The target is protein GlcG from Arthrobacter: MYERPTLSHEAASGIMQAVLGSTHHQNGAPAGVACAIVGSLGELIAFGAQDGCGALPRKLASRKAYTSLILRRTTTEVKAAVDAGQIDMDRLNDPELAPMPGGAPLLVDGVIVGAIGISGLPPADDAAIAEEAAAAFNVTTTGSAASQTMQ

The starting binder is a 66-residue miniprotein: MFSREEVFRELEKLMREYGQDLDDLYEKFDYLLRAYRKSAARGEAKSPEAAKRVIREIFEIVFVPA

Folding the sequences together gives this model.
Amino acid sequence: MYERPTLSHEAASGIMQAVLGSTHHQNGAPAGVACAIVGSLGELIAFGAQDGCGALPRKLASRKAYTSLILRRTTTEVKAAVDAGQIDMDRLNDPELAPMPGGAPLLVDGVIVGAIGISGLPPADDAAIAEEAAAAFNVTTTGSAASQTMQ
Amino acid sequence: MFSREEVFRELEKLMREYGQDLDDLYEKFDYLLRAYRKSAARGEAKSPEAAKRVIREIFEIVFVPA
């Protein structure tokens, strides 16, 4: 039996709710972002969007998460590699990929178990939100037994 | 165009070349095979040498981060 850590629905929902609950403009209004969490096979586990989020960001959030999972890096890094001519996205011929900042892998003990995607703000802001959420998740799994479980 | 089995053997060879754990073989094979077949359908893998290059390129993009 081959076993790998998997991202539970509860963990994915927790990450998503933390992002959507804390992402606001300076005046306290929701920023209008969409957040998607995919699992280790690329399956969508959780999705939500703040009021004011447009149709396109809703679609892009899941694609950014998927891209980060498949290419095993942040989509900021993917975009940089594409811009540098190091990756030919046409080679993959996968229309679900979106090499746009805002995606980050979710890791447990160095193993990718899923990815998060954020869309609805300028690219650097989407990336910061995704990468900060991923960093917060990844750190909570490095402690001693059980005391640092996923949040 | 390489058969499913030939693509599998190429992936296994690349995983050994890059020192990757073969326990991940099934996760990597399905995506790589689909991407390879799309490239082959576009006429980009007409010789054994071209097929190997396409497979290696996909592998390096997807499974070998910079």
């Amino acid at each position: 039996m081959y076993e790998r850590p998997t991202l539970s629905h509860e963990a994915a929902s927790g990450i998503m709710q933390a992002v959507l609950g804390s992402t606001h403009h300076q005046n306290g209004a929701p920023a209008g972002v969409a957040c998607a969490i995919v699992g280790s096979l690329g399956e969508l586990i959780a999705f939500g969007a703040q009021d004011g989020c447009g149709a396109l960001p809703r679609k892009l959030a899941s694609r950014k998460a998927y891209t980060s999972l498949i290419l095993r890096r942040t989509t900021t890094e993917v975009k940089a590699a594409v811009d540098a001519g190091q990756i030919d996205m046409d080679r993959l011929n996968d229309p679900e990929l979106a090499p746009m900042p805002g995606g980050a892998p979710l890791l447990v003990d160095g193993v990718i178990v899923g990815a998060i995607g954020i869309s609805g703000l300028p690219p650097a802001d989407d990336a910061a939100i995704a990468e900060e959420a991923a960093a917060a998740f990844n750190v909570t799994t490095t402690g001693s037994a059980a005391s640092q479980t996923m949040q | 165009m390489f058969s499913r089995e030939e693509v599998f053997r190429e992936l296994e060879k690349l995983m050994r070349e890059y020192g990757q754990d073969l326990d991940d073989l099934y996760e990597k094979f399905d995506y790589l095979l689909r991407a390879y077949r799309k490239s082959a359908a576009r006429g980009e893998a007409k010789s054994p040498e071209a097929a190997k290059r396409v497979i290696r390129e996909i592998f390096e993009i997807v499974f070998v981060p910079a």

Every structure and outcome here is a computed prediction, not a laboratory measurement.

## Candidate 1: position 23

Aspartate 23 to glycine trims the binder's second helix. The starting design has no reliably modelled position on the target, so its contacts are unknown. The predicted outcome for engagement is essentially no change. The placement stays uncertain, and the starting design remains the running best.

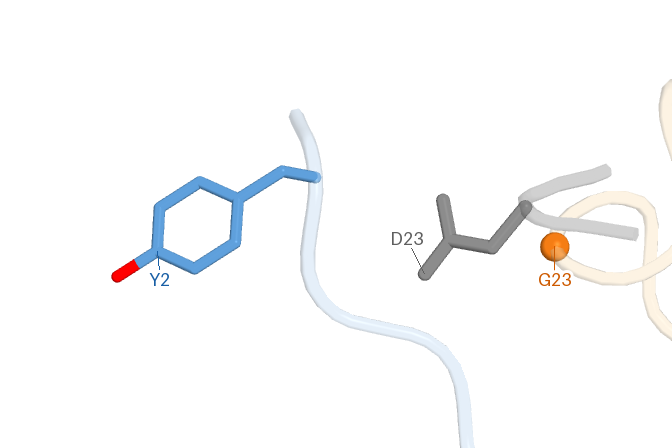
Aspartate 23 to glycine near target Tyr2, with the old side chain gray, the new one orange and target residues blue. Dashes in these pictures mark polar contacts in a single prediction; only those that persist from model to model count as bonds in the text.

## Candidate 2: positions 31 and 54

Tyrosine 31 to aspartate, in the second helix, comes with valine 54 to isoleucine, in the third. This variant's engagement likely fades. Trading an aromatic ring for a small acid removes nonpolar surface, but neither swap can be singled out.

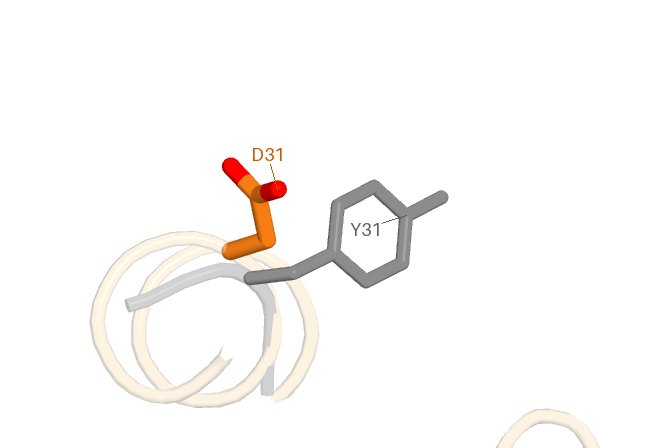
Tyrosine 31 to aspartate, with the old binder overlaid on the new pose and no target residue close enough to draw.

## Candidate 3: positions 44 and 66

Two loop residues change: glutamate 44 to leucine and alanine 66 to glutamate. Affinity will probably decrease. An acid effectively moves to the binder's tail, with no dependable contacts to explain the loss.

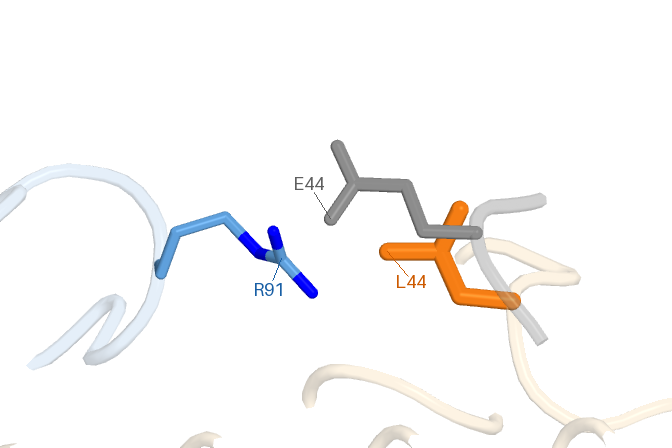
Glutamate 44 to leucine, with target Arg91.

## Candidate 4: positions 44 and 54

With glutamate 44 to glutamine and valine 54 to glutamine, the binder's predicted hold loosens. The pair removes a negative charge and a nonpolar side chain, and either could matter.

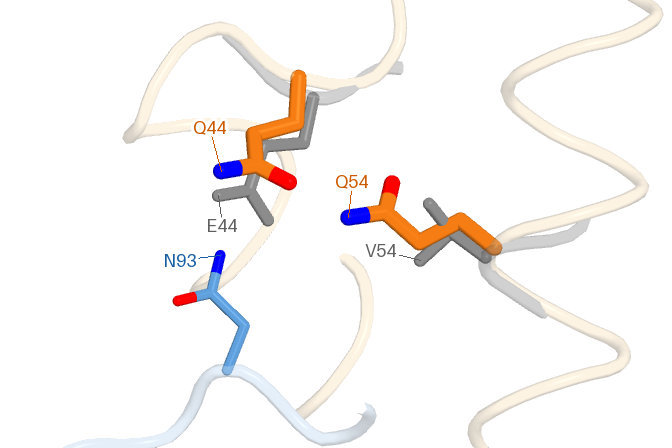
Glutamate 44 and valine 54 to glutamine, with target Asn93 and the old binder overlaid on the new pose.

## Candidate 5: positions 35 and 57

Alanine 35 to asparagine, in the second helix, joins glutamate 57 to aspartate, in the third. The pair likely disfavors complex formation. Both new residues suit helices less well, a possible cause that the uncertain structure cannot confirm.

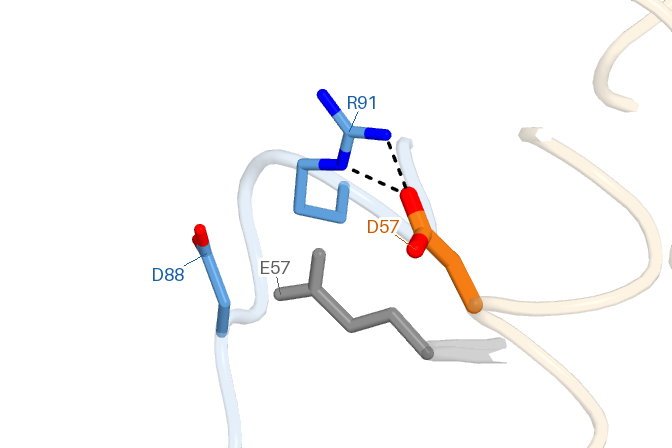
Glutamate 57 to aspartate, with target Asp88 and Arg91.

## Candidate 6: positions 62 and 65

Valine 62 to lysine and proline 65 to lysine alter the third helix and the tail. The predicted outcome is a loss. Two positive charges replace nonpolar residues, though what they face is unclear.

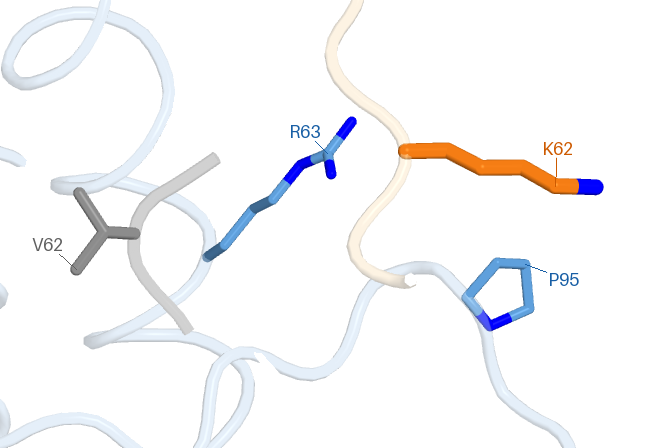
Valine 62 to lysine, with target Arg63 and Pro95 and the old binder overlaid on the new pose.

## Candidate 7: positions 35 and 44

Alanine 35 to valine adds bulk, while glutamate 44 to lysine reverses a charge. Engagement likely remains steady. Position 44 can apparently lose its acid at little cost here, unless the valine compensates.

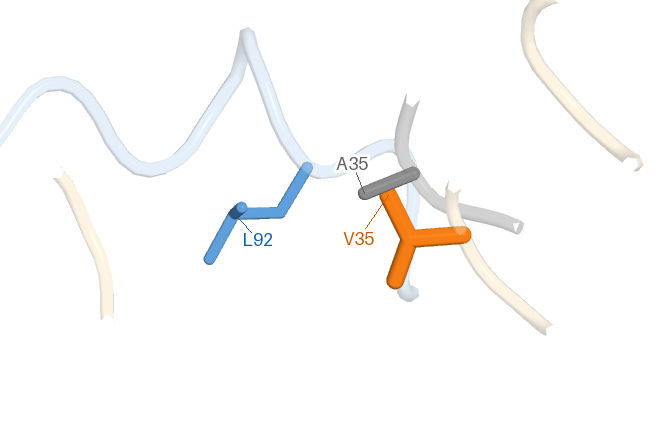
Alanine 35 to valine, with target Leu92.

## Candidate 8: positions 44 and 61

Given glutamate 44 to isoleucine and, in the third helix, isoleucine 61 to valine, affinity will probably drop. The lost charge or the smaller side chain could be responsible, but no settled contacts distinguish them.

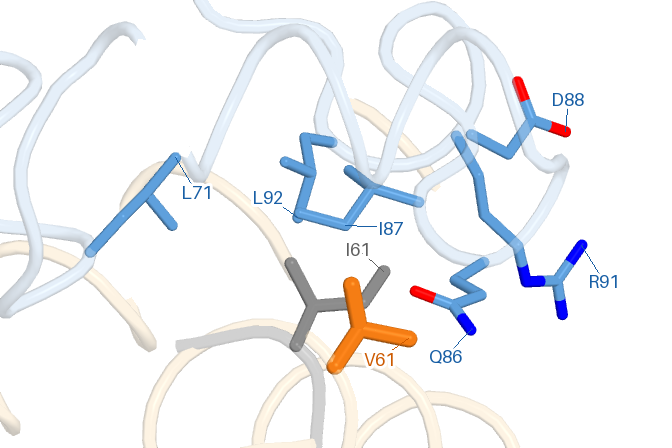
Isoleucine 61 to valine, with target Leu71, Gln86, Ile87, Asp88, Arg91 and Leu92.

## Candidate 9: positions 27 and 53

Glutamate 27 to aspartate shortens an acid in the second helix, and arginine 53 to glutamate flips a charge in the third. The predicted hold is about unchanged, and the binder still lacks a clear docking position.

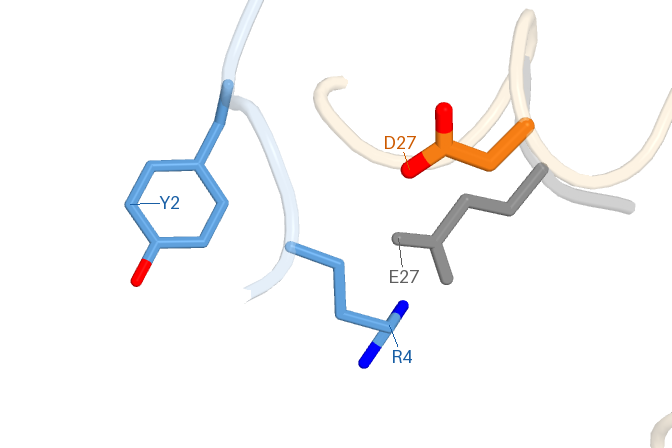
Glutamate 27 to aspartate, with target Tyr2 and Arg4.

## Candidate 10: positions 24 and 42

Aspartate 24 to lysine and arginine 42 to glycine both alter the second helix, where contacts are so far unknown. They likely leave complex formation unaffected. Contacts do now emerge: the binder's Lys24 rests against target Arg72, putting like charges together, while Gly42 has no consistent partner. Neither swap is kept.

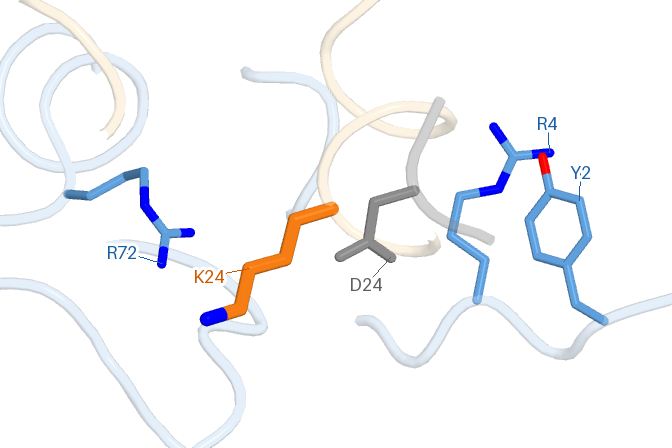
Aspartate 24 to lysine, with target Tyr2, Arg4 and Arg72.

## Candidate 11: position 44

Glutamate 44 to arginine comes alone, and the predicted outcome is weaker engagement. This loss does belong to position 44. Charge reversal is a tempting explanation, but lysine was tolerated alongside Val35, and the placement remains too vague to settle it.

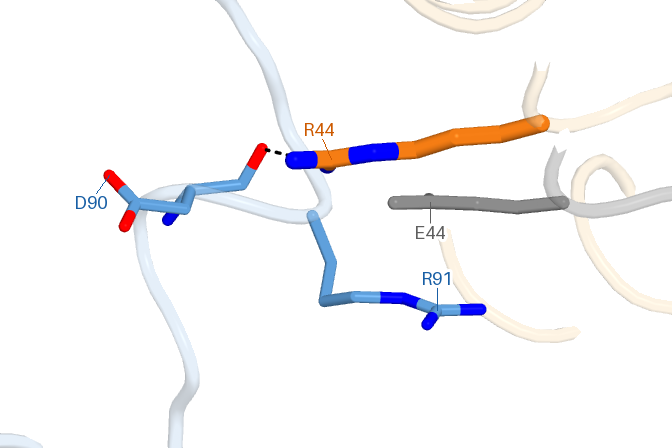
Glutamate 44 to arginine, with target Asp90 and Arg91.

## Candidate 12: position 62

Valine 62 to leucine lengthens a third-helix side chain with no established partner. Engagement likely intensifies. The binder now has a defined position, with its Leu62 nestled against target Leu92. The extra reach plausibly buries nonpolar surface in this arrangement. This becomes the running best.

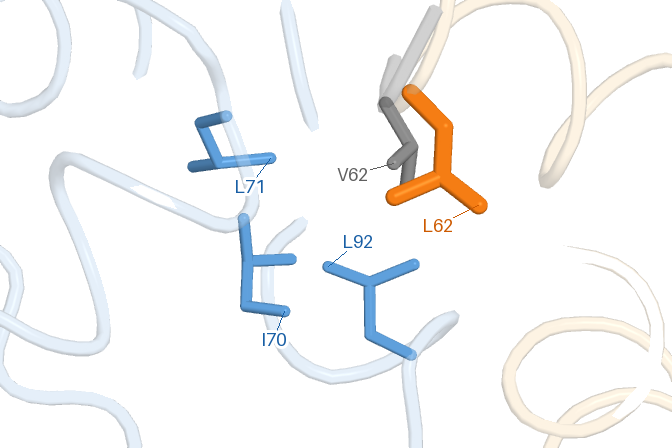
Valine 62 to leucine, with target Ile70, Leu71 and Leu92.

## Candidate 13: positions 24 and 28

The swaps are aspartate 24 to lysine and lysine 28 to tryptophan. In the running best, Asp24 leans on target Arg72 and forms a salt bridge with it. Binder Lys28 hydrogen-bonds to the backbone of target Ile70, close to Arg72's like charge.

Affinity will probably fall sharply. The defined placement disappears, perhaps because the salt bridge is gone or the bulky ring fits poorly. Lys24 did no evident harm in candidate 10, but that starting point had no established bridge to lose.

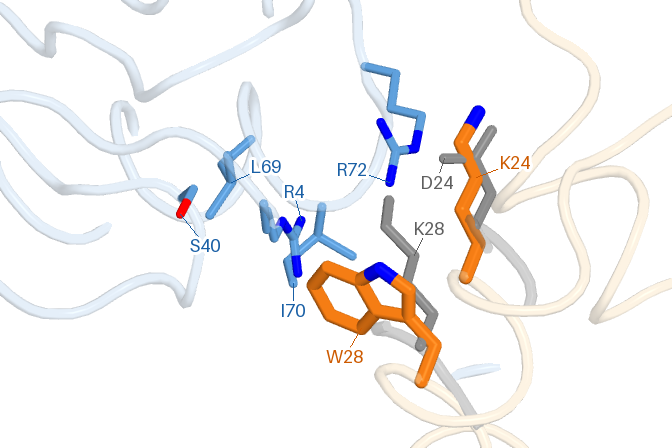
Lysine 28 to tryptophan and aspartate 24 to lysine, with target Arg4, Ser40, Leu69, Ile70 and Arg72.

## Candidate 14: position 66

Alanine 66 to asparagine changes the binder's last residue, which touches target Gln86. The predicted hold stays about the same. Asparagine keeps that contact without adding a hydrogen bond, suggesting its amide has little to offer here. The running best keeps alanine.

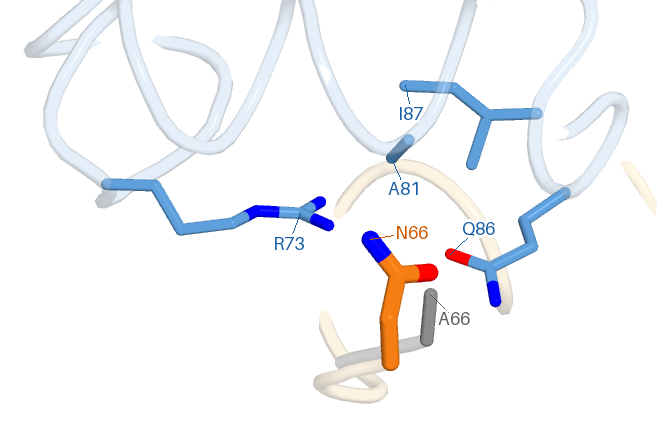
Alanine 66 to asparagine, with target Arg73, Ala81, Gln86 and Ile87.

## Candidate 15: positions 27 and 42

Glutamate 27 to aspartate is paired with arginine 42 to lysine. Binder Glu27 lies against target Arg4 in a salt bridge. Binder Arg42 hydrogen-bonds to target Asn93 but sits near the positive Arg91.

The pair likely favors complex formation. Asp27 keeps the salt bridge with less packing, and Lys42 keeps the hydrogen bond without the close approach to Arg91. Reduced repulsion may explain the gain, though neither swap is tested alone. Both join Leu62 in the running best.

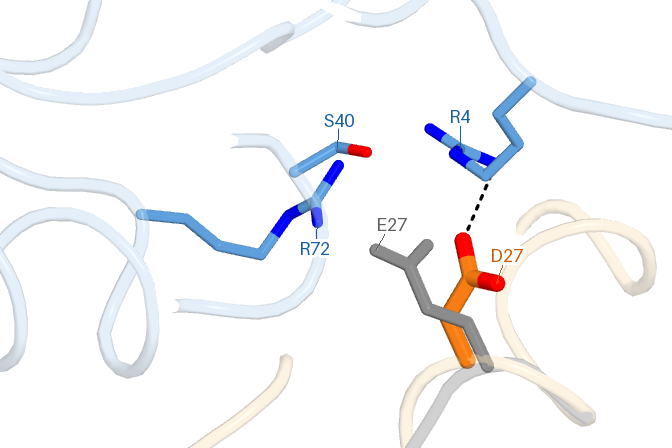
Glutamate 27 to aspartate, with target Arg4, Ser40 and Arg72.

## Candidate 16: positions 28 and 62

Lysine 28 to glutamine comes with leucine 62 to valine, the original residue. Binder Lys28 presses against the like-charged target Arg72, while Leu62 touches target Leu92.

The predicted outcome is a large improvement. Gln28 stays against Arg72 and hydrogen-bonds to both it and the target's Ile70 backbone. Val62 also meets Arg72. Elsewhere, binder Asp23 gains packing and a salt bridge with target Arg4, and Asp24 gains packing against Arg72.

Replacing repulsion with hydrogen bonds is a plausible reason, although the swaps share the credit. Leucine's earlier advantage seems to depend on its surroundings. Both swaps are kept.

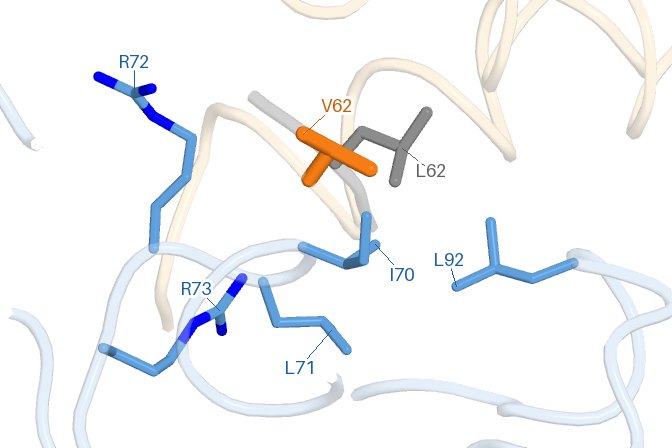
Leucine 62 to valine, with target Ile70, Leu71, Arg72, Arg73 and Leu92.

## What the target wants

Candidate 16 is the best design overall: MFSREEVFRELEKLMREYGQDLDDLYDQFDYLLRAYRKSAAKGEAKSPEAAKRVIREIFEIVFVPA

It differs from the start by glutamate 27 to aspartate, lysine 28 to glutamine and arginine 42 to lysine. Its predicted binding is far better, and its interface is modelled with confidence.

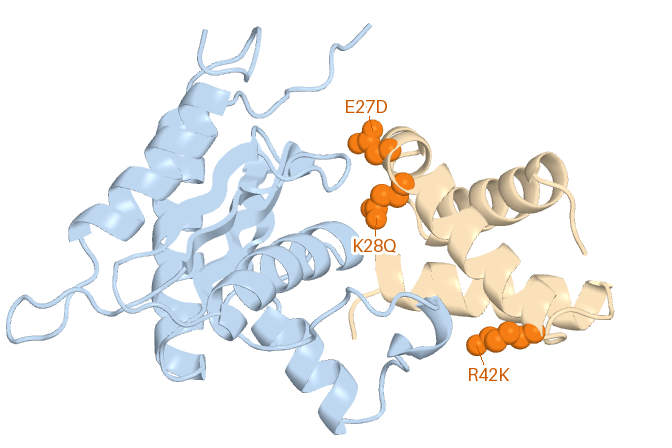
The final complex, with the target pale blue, the binder pale orange and side chains that differ from the start as orange spheres.

The predictions favor acids facing the target's arginines. Binder Asp21, Asp23, Asp24 and Asp27 form salt bridges with Arg4, Asp24 also pairs with Arg72, and Glu44 and Glu57 pair with Arg91. At binder position 28, they favor a neutral amide that bonds to target Arg72 and the Ile70 backbone.

Nonpolar residues supply a snug fit. Binder Ile61 touches target Leu71, Ile87, Arg91 and Leu92, and binder Ala35 meets Leu92. The binder's Val54 and Ile58 lie along target Arg91, and its Val62 and Phe63 along Arg72. Hydrogen bonds complete the interface: binder Tyr31 rests on target Ile70 and bonds to Asp94, while binder Lys38, Ser39 and Lys42 engage target Asn93. Many of these roles are inferred from the final structure alone.

The predictions argue against crowding target Arg72 or Arg91 with positive charge, although binder Arg53 remains near Arg91. They also disfavor arginine at binder position 44 and, most sharply, lysine at 24 combined with tryptophan at 28.